User: The target is an RNA-binding S4 domain-containing protein from Thermotogales.

Target sequence: MRIDKFLKLSGLIKRRKVSQEMIKAKMVKRNGITLKAGSRISEGDVLEIEFYNKRLKIRVKNLDPKKPEYEVLEETRVWSDSP

Starting nanobody, numbered sequentially along the chain: QVQLQESGGGLVQAGGSLTLSCAVSGLTGRLLAAGWFRQAPGKEREFVAAIYTYIGDTYYTDSVKGRFTISRDNAKNTVFLQMNSLKPEDTAVYYCAATRGGYDGELDEEEAYKYWGQGTQVTVSS

This is the structural model for those sequences.
């Protein structure tokens, strides 16, 4: 499954424009390696995703064509406000 | 940590031009999006312009379309607002805003942006 399709169908990032910008900005990694726009993922892959307010580390549980599933391995609230 | 510093504000006559700059420092990594907001005295802060820094898509509030241009230099983590055909109604404090992570909402929303500058005054005299 393509990474952008996975992000949309899993509900992590629903808007394609946002997921495309994030991938180009190197905000999505698989096993520590930055993904490309056309990258495909597999069950068991560990993804690190940088959101505006948090960083998630997830494991891909399945690639169901309608509703792929993941489990959250880590969630870190990130980017402290200015002092 | 991450700091945004606006520059380029000042006093200009109607019909004139200014270029605002926003330098982003203390950031480890890349920006996702940046924008400009403005606040006139006694009014709420309002959206002016925004850009997705890598795909290059831009958004403008209607009152500035055709007059203002947002741009960026990703190598320097710097964002610009070119303001042409300035009007007295453009008088405001202009704030740079930025985010480095994904936001599934619209860029005209202040919630999209975690980092904010202190603002720079733009005054347009008639």
């Amino acid at each position: 499954m393509r990474i952008d399709k996975f992000l949309k169908l899993s509900g992590l990032i629903k808007r394609r424009k946002v997921s495309q910008e994030m991938i180009k900005a190197k905000m999505v990694k698989r096993n520590g390696i930055t993904l490309k726009a056309g990258s495909r993922i597999s069950e068991g892959d560990v993804l690190e995703i940088e959101f505006y307010n948090k960083r998630l580390k997830i494991r891909v549980k399945n690639l169901d064509p309608k509703k792929p599933e993941y489990e959250v391995l880590e969630e870190t609230r990130v980017w402290s406000d200015s002092p | 940590q991450v700091q945004l510093q606006e520059s380029g504000g000042g006093l200009v006559q109607a019909g004139g031009s200014l270029t605002l700059s926003c330098a982003v420092s203390g950031l480890t990594g890349r920006l996702l999006a940046a924008g400009w907001f403005r606040q006139a005295p006694g009014k709420e802060r309002e959206f002016v312009a925004a850009i997705y820094t890598y795909i290059g898509d831009t958004y403008y509030t209607d009152s500035v379309k055709g007059r203002f241009t947002i741009s960026r230099d990703n190598a320097k983590n710097t964002v610009f607002l070119q303001m042409n055909s300035l009007k007295p109604e453009d008088t405001a404090v202009y704030y740079c805003a930025a985010t480095r992570g994904g936001y599934d909402g619209e860029l005209d929303e202040e919630e999209a942006y975690k980092y904010w500058g202190q603002g720079t005054q733009v005054t347009v005299s008639s």

Reply: Every structure and effect here is a computed prediction, with no lab measurement behind it.

User: The first round is Tyr52→Lys in the binder's CDR2, with no reliable starting pose to show the tyrosine's contacts. Does the variant gain or lose predicted affinity?

Reply: It loses predicted affinity. Its placement is also uncertain, so contacts offer no explanation. The starting design remains the parent, the best so far, on which the next mutation is made.

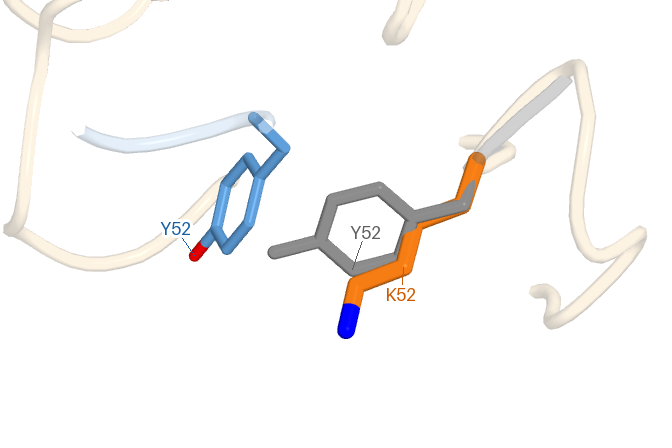
Tyr52→Lys near target Tyr52, with the old binder laid onto the new pose, the old side chain gray, the new one orange and target residues blue. Here and below, any dashes link polar atoms that lie close in one sampled model; a bond that most other predictions lack is treated as absent in the text.

User: Leu32→Gly/Tyr54→Arg/Thr99→Ala/Arg100→Asn changes all three CDRs of that unplaced parent. Does predicted binding rise?

Reply: No, it is predicted to fall, and the parent stays. No dependable pose emerges, and no single mutation can be blamed.

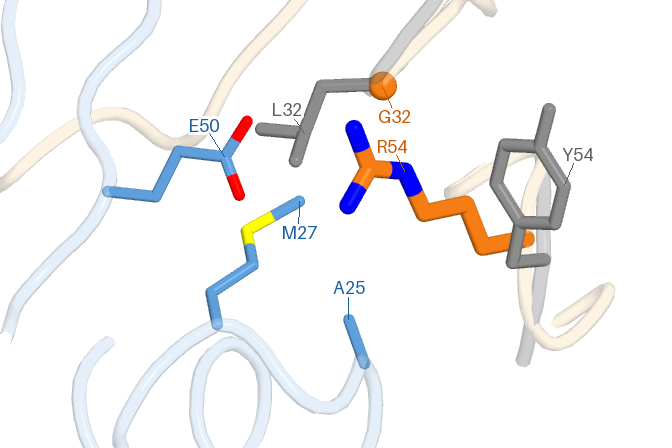
Tyr54→Arg and Leu32→Gly near target Ala25, Met27 and Glu50, with the old binder laid onto the new pose.

User: Up, down or flat: how does Asp104→Tyr in CDR3 affect modelled binding?

Reply: Down. Exchanging the acid for an aromatic ring leaves the binder unplaced, so the cause is unclear. Asp104 stays.

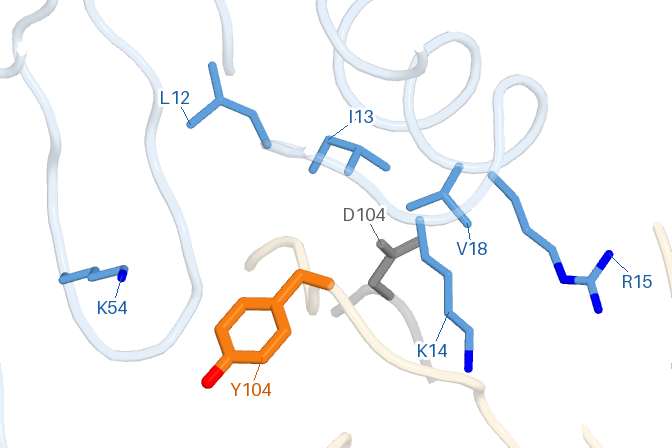
Asp104→Tyr beside target Ile13, Lys14, Arg15 and Val18.

User: Does Tyr52→His, back in the binder's CDR2, gain or lose predicted affinity?

Reply: It loses predicted affinity, again without a settled pose. Tyrosine is kept, having outperformed both lysine and histidine.

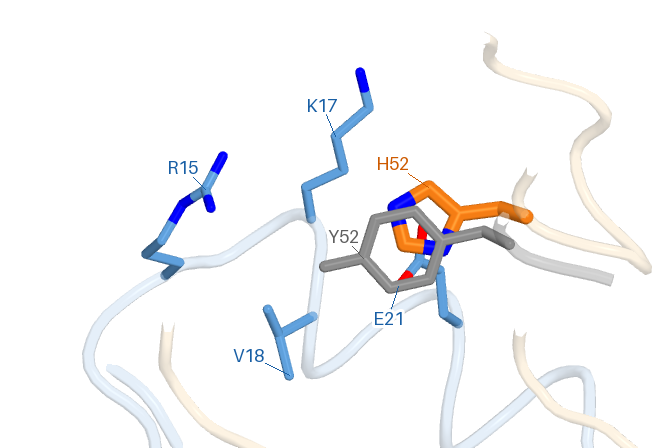
Tyr52→His near target Arg15, Lys17, Val18 and Glu21.

User: Gly105→Leu adds a side chain to CDR3, where contacts are still unknown. Does computed binding rise?

Reply: Yes, it is predicted to rise, and this becomes the parent. The binder now takes a defined pose, with Leu105 grazing target Arg15 and Val18. Such light contact suggests that replacing flexible glycine may help partly by restraining the loop.

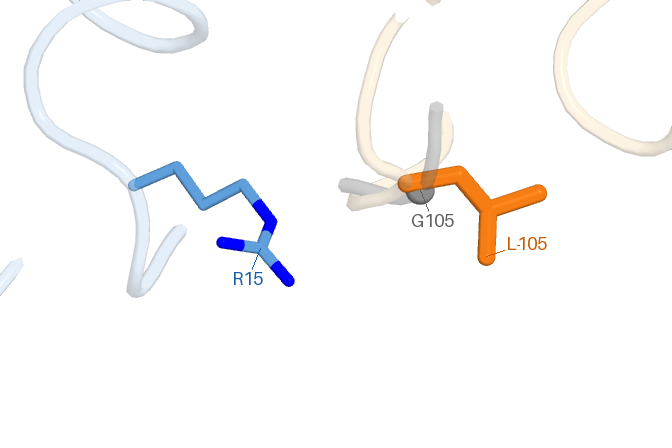
Gly105→Leu beside target Arg15.

User: Binder Tyr115, at the end of CDR3, has no consistent target contact. Is predicted binding up, down or flat with Tyr115→Trp?

Reply: Down, so tyrosine stays. The pose becomes uncertain, which no lost contact at this position explains.

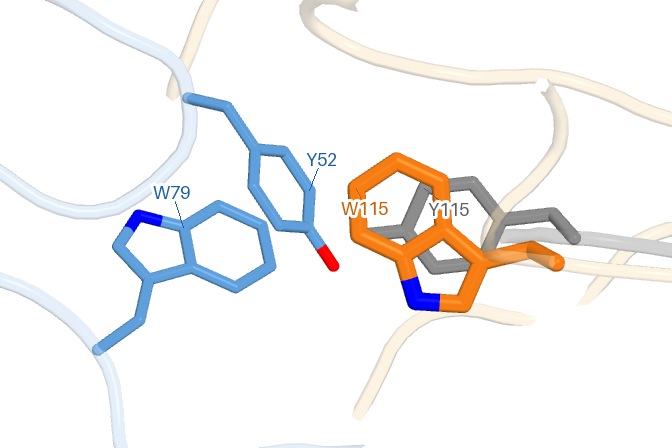
Tyr115→Trp near target Tyr52 and Trp79.

User: Ile55 in CDR2 rests against target Lys17, Gln20 and Lys24, and its backbone hydrogen-bonds to target Glu21. Does Ile55→Phe gain or lose predicted affinity?

Reply: It loses a great deal in the prediction and is dropped. No reliable pose remains. The larger, flat ring may fit poorly against this helix and pull the backbone away from Glu21.

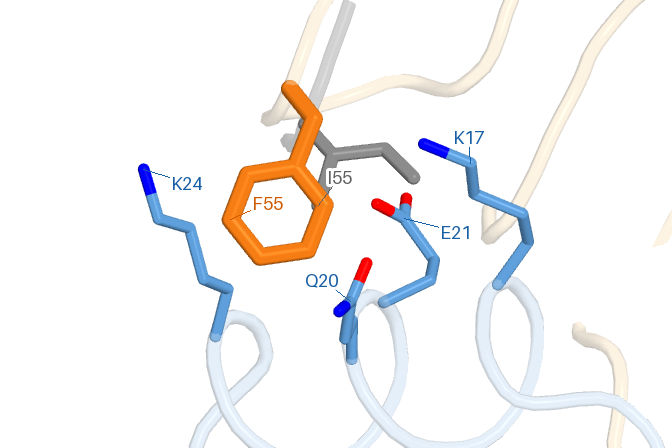
Ile55→Phe laid onto the earlier pose, beside target Lys17, Gln20, Glu21 and Lys24.

User: Leu32 in CDR1 lies against target Glu21 and Met27. Does modelled binding rise after Leu32→Val?

Reply: No, modelled binding falls sharply, and the parent stands. The binder loses its defined placement. Valine is still hydrophobic but shorter, and probably cannot reach the surface that leucine covers.

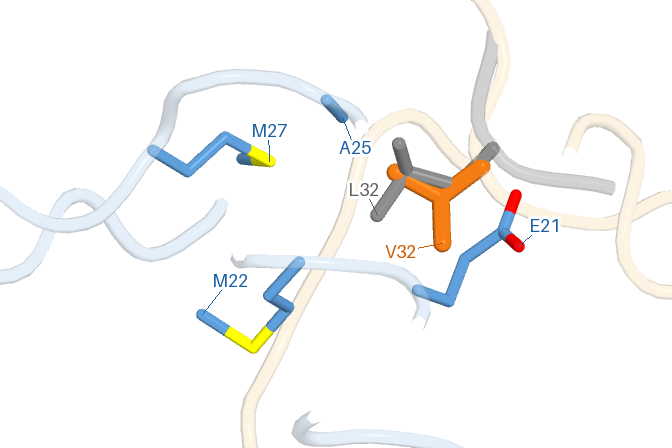
Leu32→Val near target Glu21, Met22, Ala25 and Met27.

User: Thr99 in CDR3 makes no lasting contact with the target. Up, down or flat for predicted binding with Thr99→Val?

Reply: Up by a large margin, giving a new parent. Val99 only brushes target Tyr52, but other contacts shift. Binder Thr53 gains a hydrogen bond to target Glu21, binder Arg30 settles against target Lys26 despite their like charges, and binder Ile55 leaves target Lys17. Swapping a hydroxyl for a methyl may act indirectly, by reseating the loops.

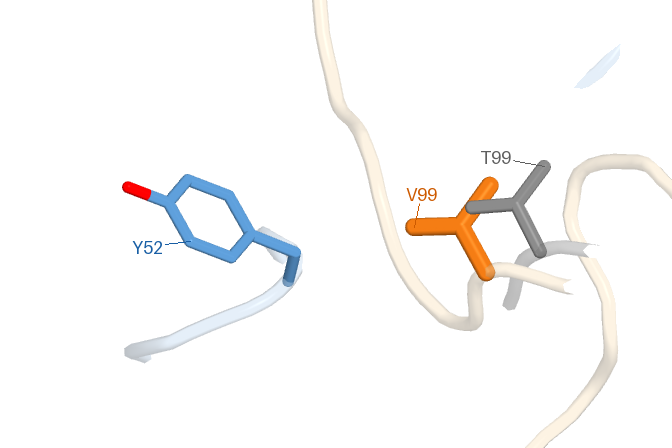
Thr99→Val beside target Tyr52.

User: Glu106 in CDR3 lies against target Arg15 and forms a salt bridge with it. Does Glu106→Asp gain or lose computed affinity?

Reply: It loses computed affinity heavily, so glutamate stays. The pose is no longer dependable. Aspartate keeps the charge but is one carbon shorter, suggesting that reach matters for this salt bridge.

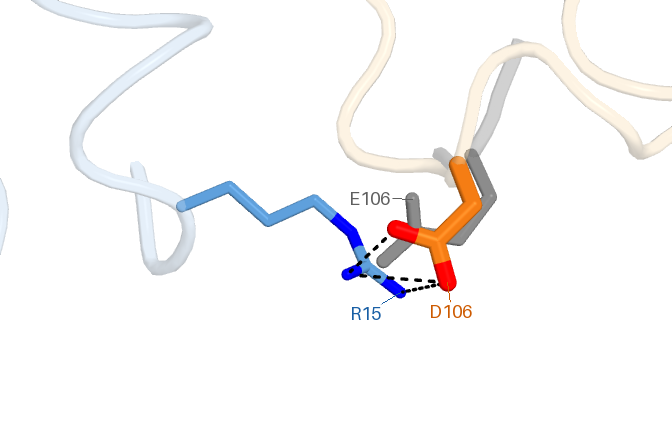
Glu106→Asp beside target Arg15.

User: Binder Asp104 sits on the target loop of Ile13, Lys14 and Arg15. It hydrogen-bonds to the backbone of the latter two, and also holds Arg15 through its own backbone and a salt bridge. Does predicted binding rise after Asp104→Asn?

Reply: No, it is predicted to fall steeply, and Asp104 is kept. The variant has no clear pose. Asparagine is similar in size but neutral, and turns one hydrogen-bond acceptor into a donor, likely a poor match for backbone NH groups and an arginine.

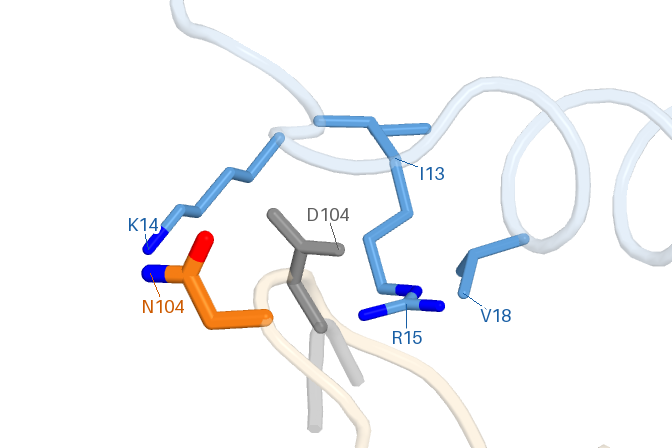
Asp104→Asn among target Ile13, Lys14, Arg15 and Val18.

User: Next is Tyr54→Ala/Val99→Gln/Gly101→Asn/Leu105→Ile. Binder Tyr54 covers target Glu21, Lys24 and Ala25, with a backbone hydrogen bond to Glu21. The others only skim the target: Val99 at Tyr52, Gly101 at Met27 and Glu50 through Tyr52, and Leu105 at Arg15 and Val18. Is modelled binding up, down or flat?

Reply: Far down, and the parent is unchanged. No trustworthy pose remains. Removing the ring from the target helix or making binder position 99 polar again could contribute, but the mutations cannot be separated.

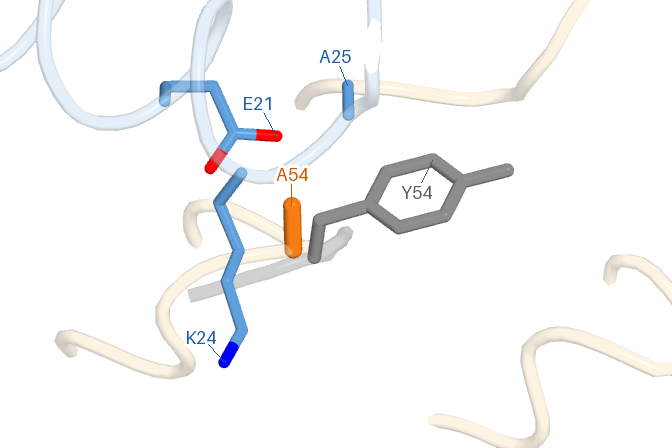
Tyr54→Ala beside target Glu21, Lys24 and Ala25.

User: Arg100 in CDR3 lightly touches target Tyr52 and Trp79. Does Arg100→Leu gain or lose predicted affinity?

Reply: It loses substantially in the prediction, so the parent stays. Leu100 still grazes target Tyr52. Binder Arg30 moves from target Lys26 to Met27, binder Ile55 loses its packing against target Glu21, and binder Val2 meets target Asp81. The cost may lie in this wider shift, since the local contacts explain little.

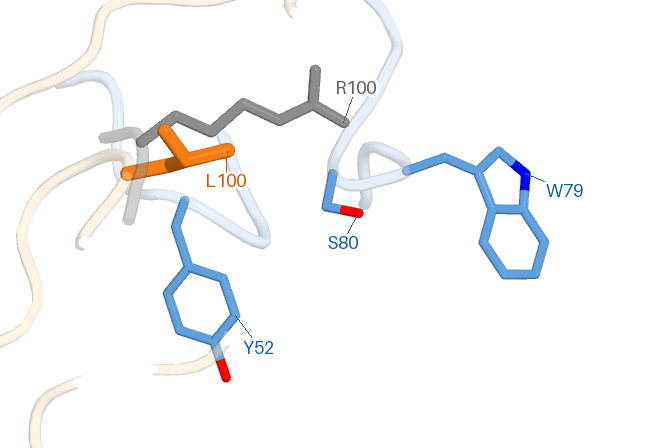
Arg100→Leu near target Tyr52, Trp79 and Ser80.

User: Tyr103 in CDR3 leans on target Tyr52. Does computed binding rise after Tyr103→Ile?

Reply: Yes, computed binding rises, and Ile103 is carried forward. It meets the same target tyrosine, so a branched hydrophobic side chain seems sufficient. Binder Leu32 now also reaches target Met22, which may help, while binder Arg30 loses a hydrogen bond to the backbone of target Ala25.

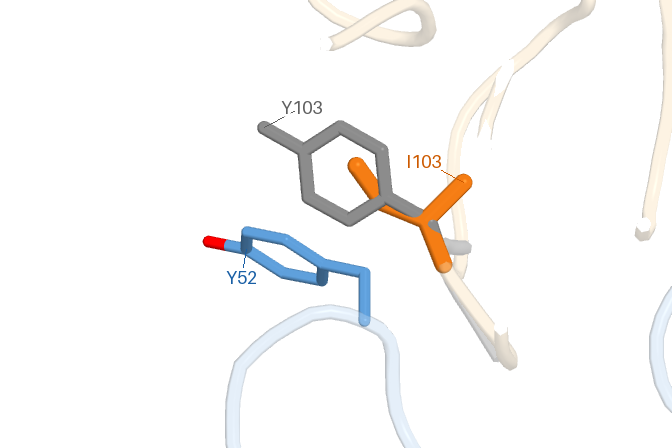
Tyr103→Ile beside target Tyr52.

User: Consider Arg30→Phe/Gly101→Val/Gly102→Leu/Ile103→Asn. Arg30 in CDR1 contacts target Ala25 and Lys26. In CDR3, Gly101 skims target Met27 and Glu50 through Tyr52, Gly102 forms backbone-to-backbone hydrogen bonds with target Glu50 and Tyr52, and Ile103 rests on that tyrosine. Is predicted binding up, down or flat?

Reply: Sharply down, and none is kept. The pose becomes uncertain. Changing neighbouring CDR3 residues together may disturb the backbone pairing, though no one mutation is isolated.

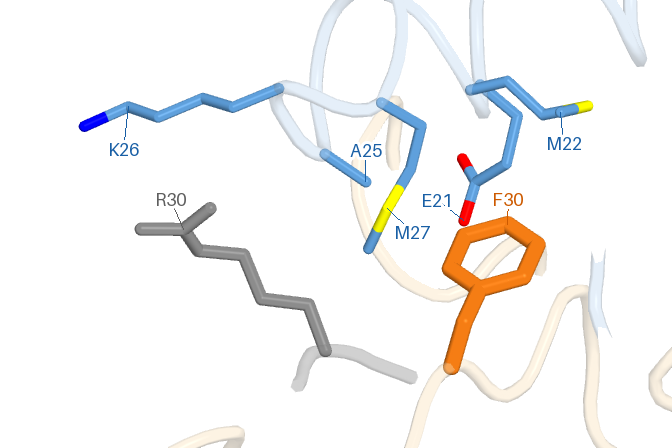
Arg30→Phe near target Ala25, Lys26 and Met27.

User: In the current parent, binder Arg100 forms a salt bridge with target Asp81. Does Arg100→Tyr gain or lose modelled affinity?

Reply: It loses much of its modelled affinity and is discarded. Tyr100 only brushes target Tyr52 and cannot make the salt bridge. Binder Arg30 and Leu32 also part from target Lys26 and Met22, respectively. The likely trouble is giving up these contacts with little in return.

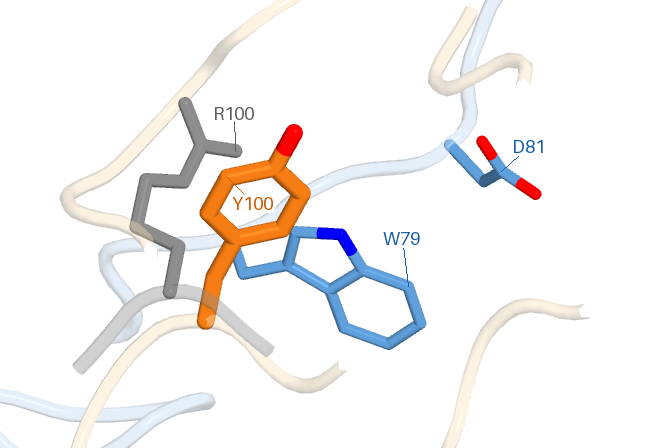
Arg100→Tyr near target Trp79 and Asp81.

User: Binder Gly102 pairs with the backbone of target Glu50 and Tyr52. Does predicted binding rise after Gly102→Val?

Reply: No, it is predicted to fall a long way, and the parent holds. There is no reliable pose. With the parent's surrounding residues, the loop may be unable to accommodate a branched side chain while staying paired.

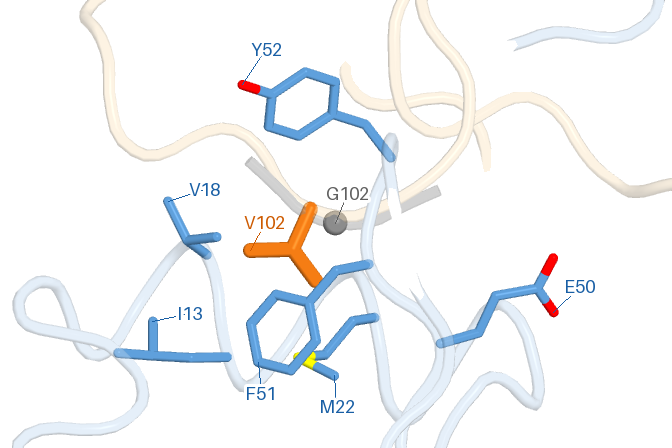
Gly102→Val near target Met22, Glu50, Phe51 and Tyr52.

User: Next is Leu31→Ile/Leu32→Phe/Arg100→Leu/Gly102→Val. In CDR1, Leu31 grazes target Glu21, Ala25 and Met27, and Leu32 contacts target Glu21, Met22 and Met27. Binder Arg100 and Gly102 still make their salt bridge and backbone pairing. Is computed binding up, down or flat?

Reply: Up, and this becomes the parent. Val102 keeps the backbone pairing and nestles against target Met22, Met27, Glu50 and Phe51. Phe32 keeps leucine's partners and adds target Val18. Ile31 just touches target Glu21, and Leu100 just touches target Met27. Binder Val99 now sits against target Tyr52, while binder Arg30 loses its packing with target Ala25.

Arg100→Leu and Gly102→Val each did badly alone in earlier rounds, so context matters. Phe32 and Val102 share both target methionines and may form a joint hydrophobic patch, but no single mutation can take the credit.

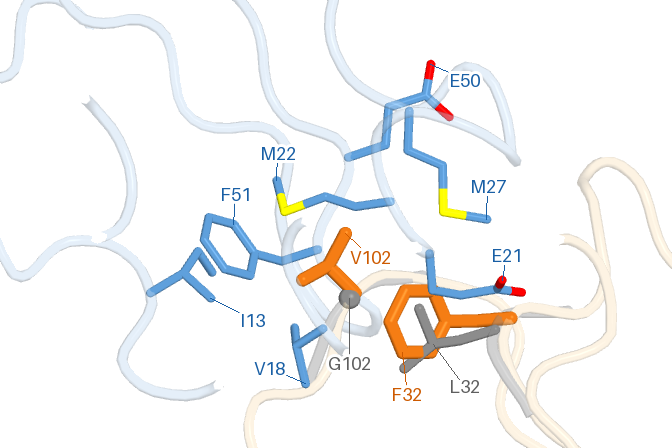
Gly102→Val and Leu32→Phe among target Val18, Glu21, Met22, Met27, Glu50 and Phe51.

User: Which design is best overall?

Reply: That latest parent, which is predicted to bind far better than the start. It carries Leu31→Ile/Leu32→Phe/Thr99→Val/Arg100→Leu/Gly102→Val/Tyr103→Ile/Gly105→Leu.

Its sequence: QVQLQESGGGLVQAGGSLTLSCAVSGLTGRIFAAGWFRQAPGKEREFVAAIYTYIGDTYYTDSVKGRFTISRDNAKNTVFLQMNSLKPEDTAVYYCAAVLGVIDLELDEEEAYKYWGQGTQVTVSS

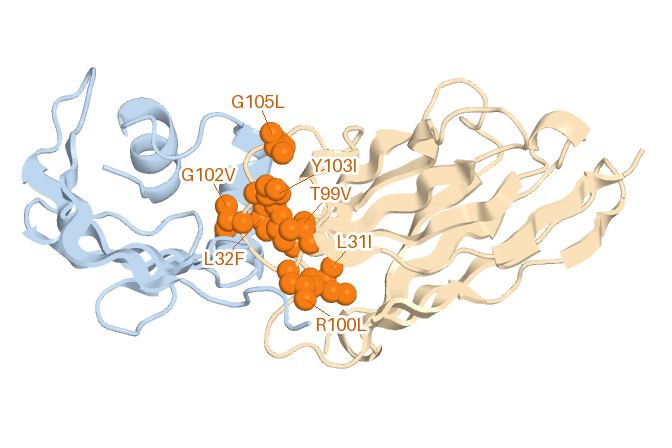
The final complex, with the target pale blue, the binder pale orange and side chains that differ from the start as orange spheres.

User: What does this target want from a binder?

Reply: The predictions favor a hydrophobic centre with charged partners beside it. Binder Phe32 and Val102, introduced together with Ile31 and Leu100, cover target Met22 and Met27, while the backbone at binder position 102 pairs with target Glu50 and Tyr52. Branched nonpolar side chains at binder positions 99 and 103 suit target Tyr52, and leucine is preferred to glycine at 105.

Target Arg15 favors acids of particular lengths, aspartate at binder position 104 and glutamate at 106. Along the target helix, binder Tyr52, Tyr54 and Ile55 supply packing, the CDR2 backbone hydrogen-bonds to target Glu21, and binder Asp57 forms a salt bridge with target Lys17.

On the binder, the predictions disfavor shortening residue 32 or 106, neutralizing 104, putting larger aromatics at 55 or 115, and changing 100 or 102 in isolation.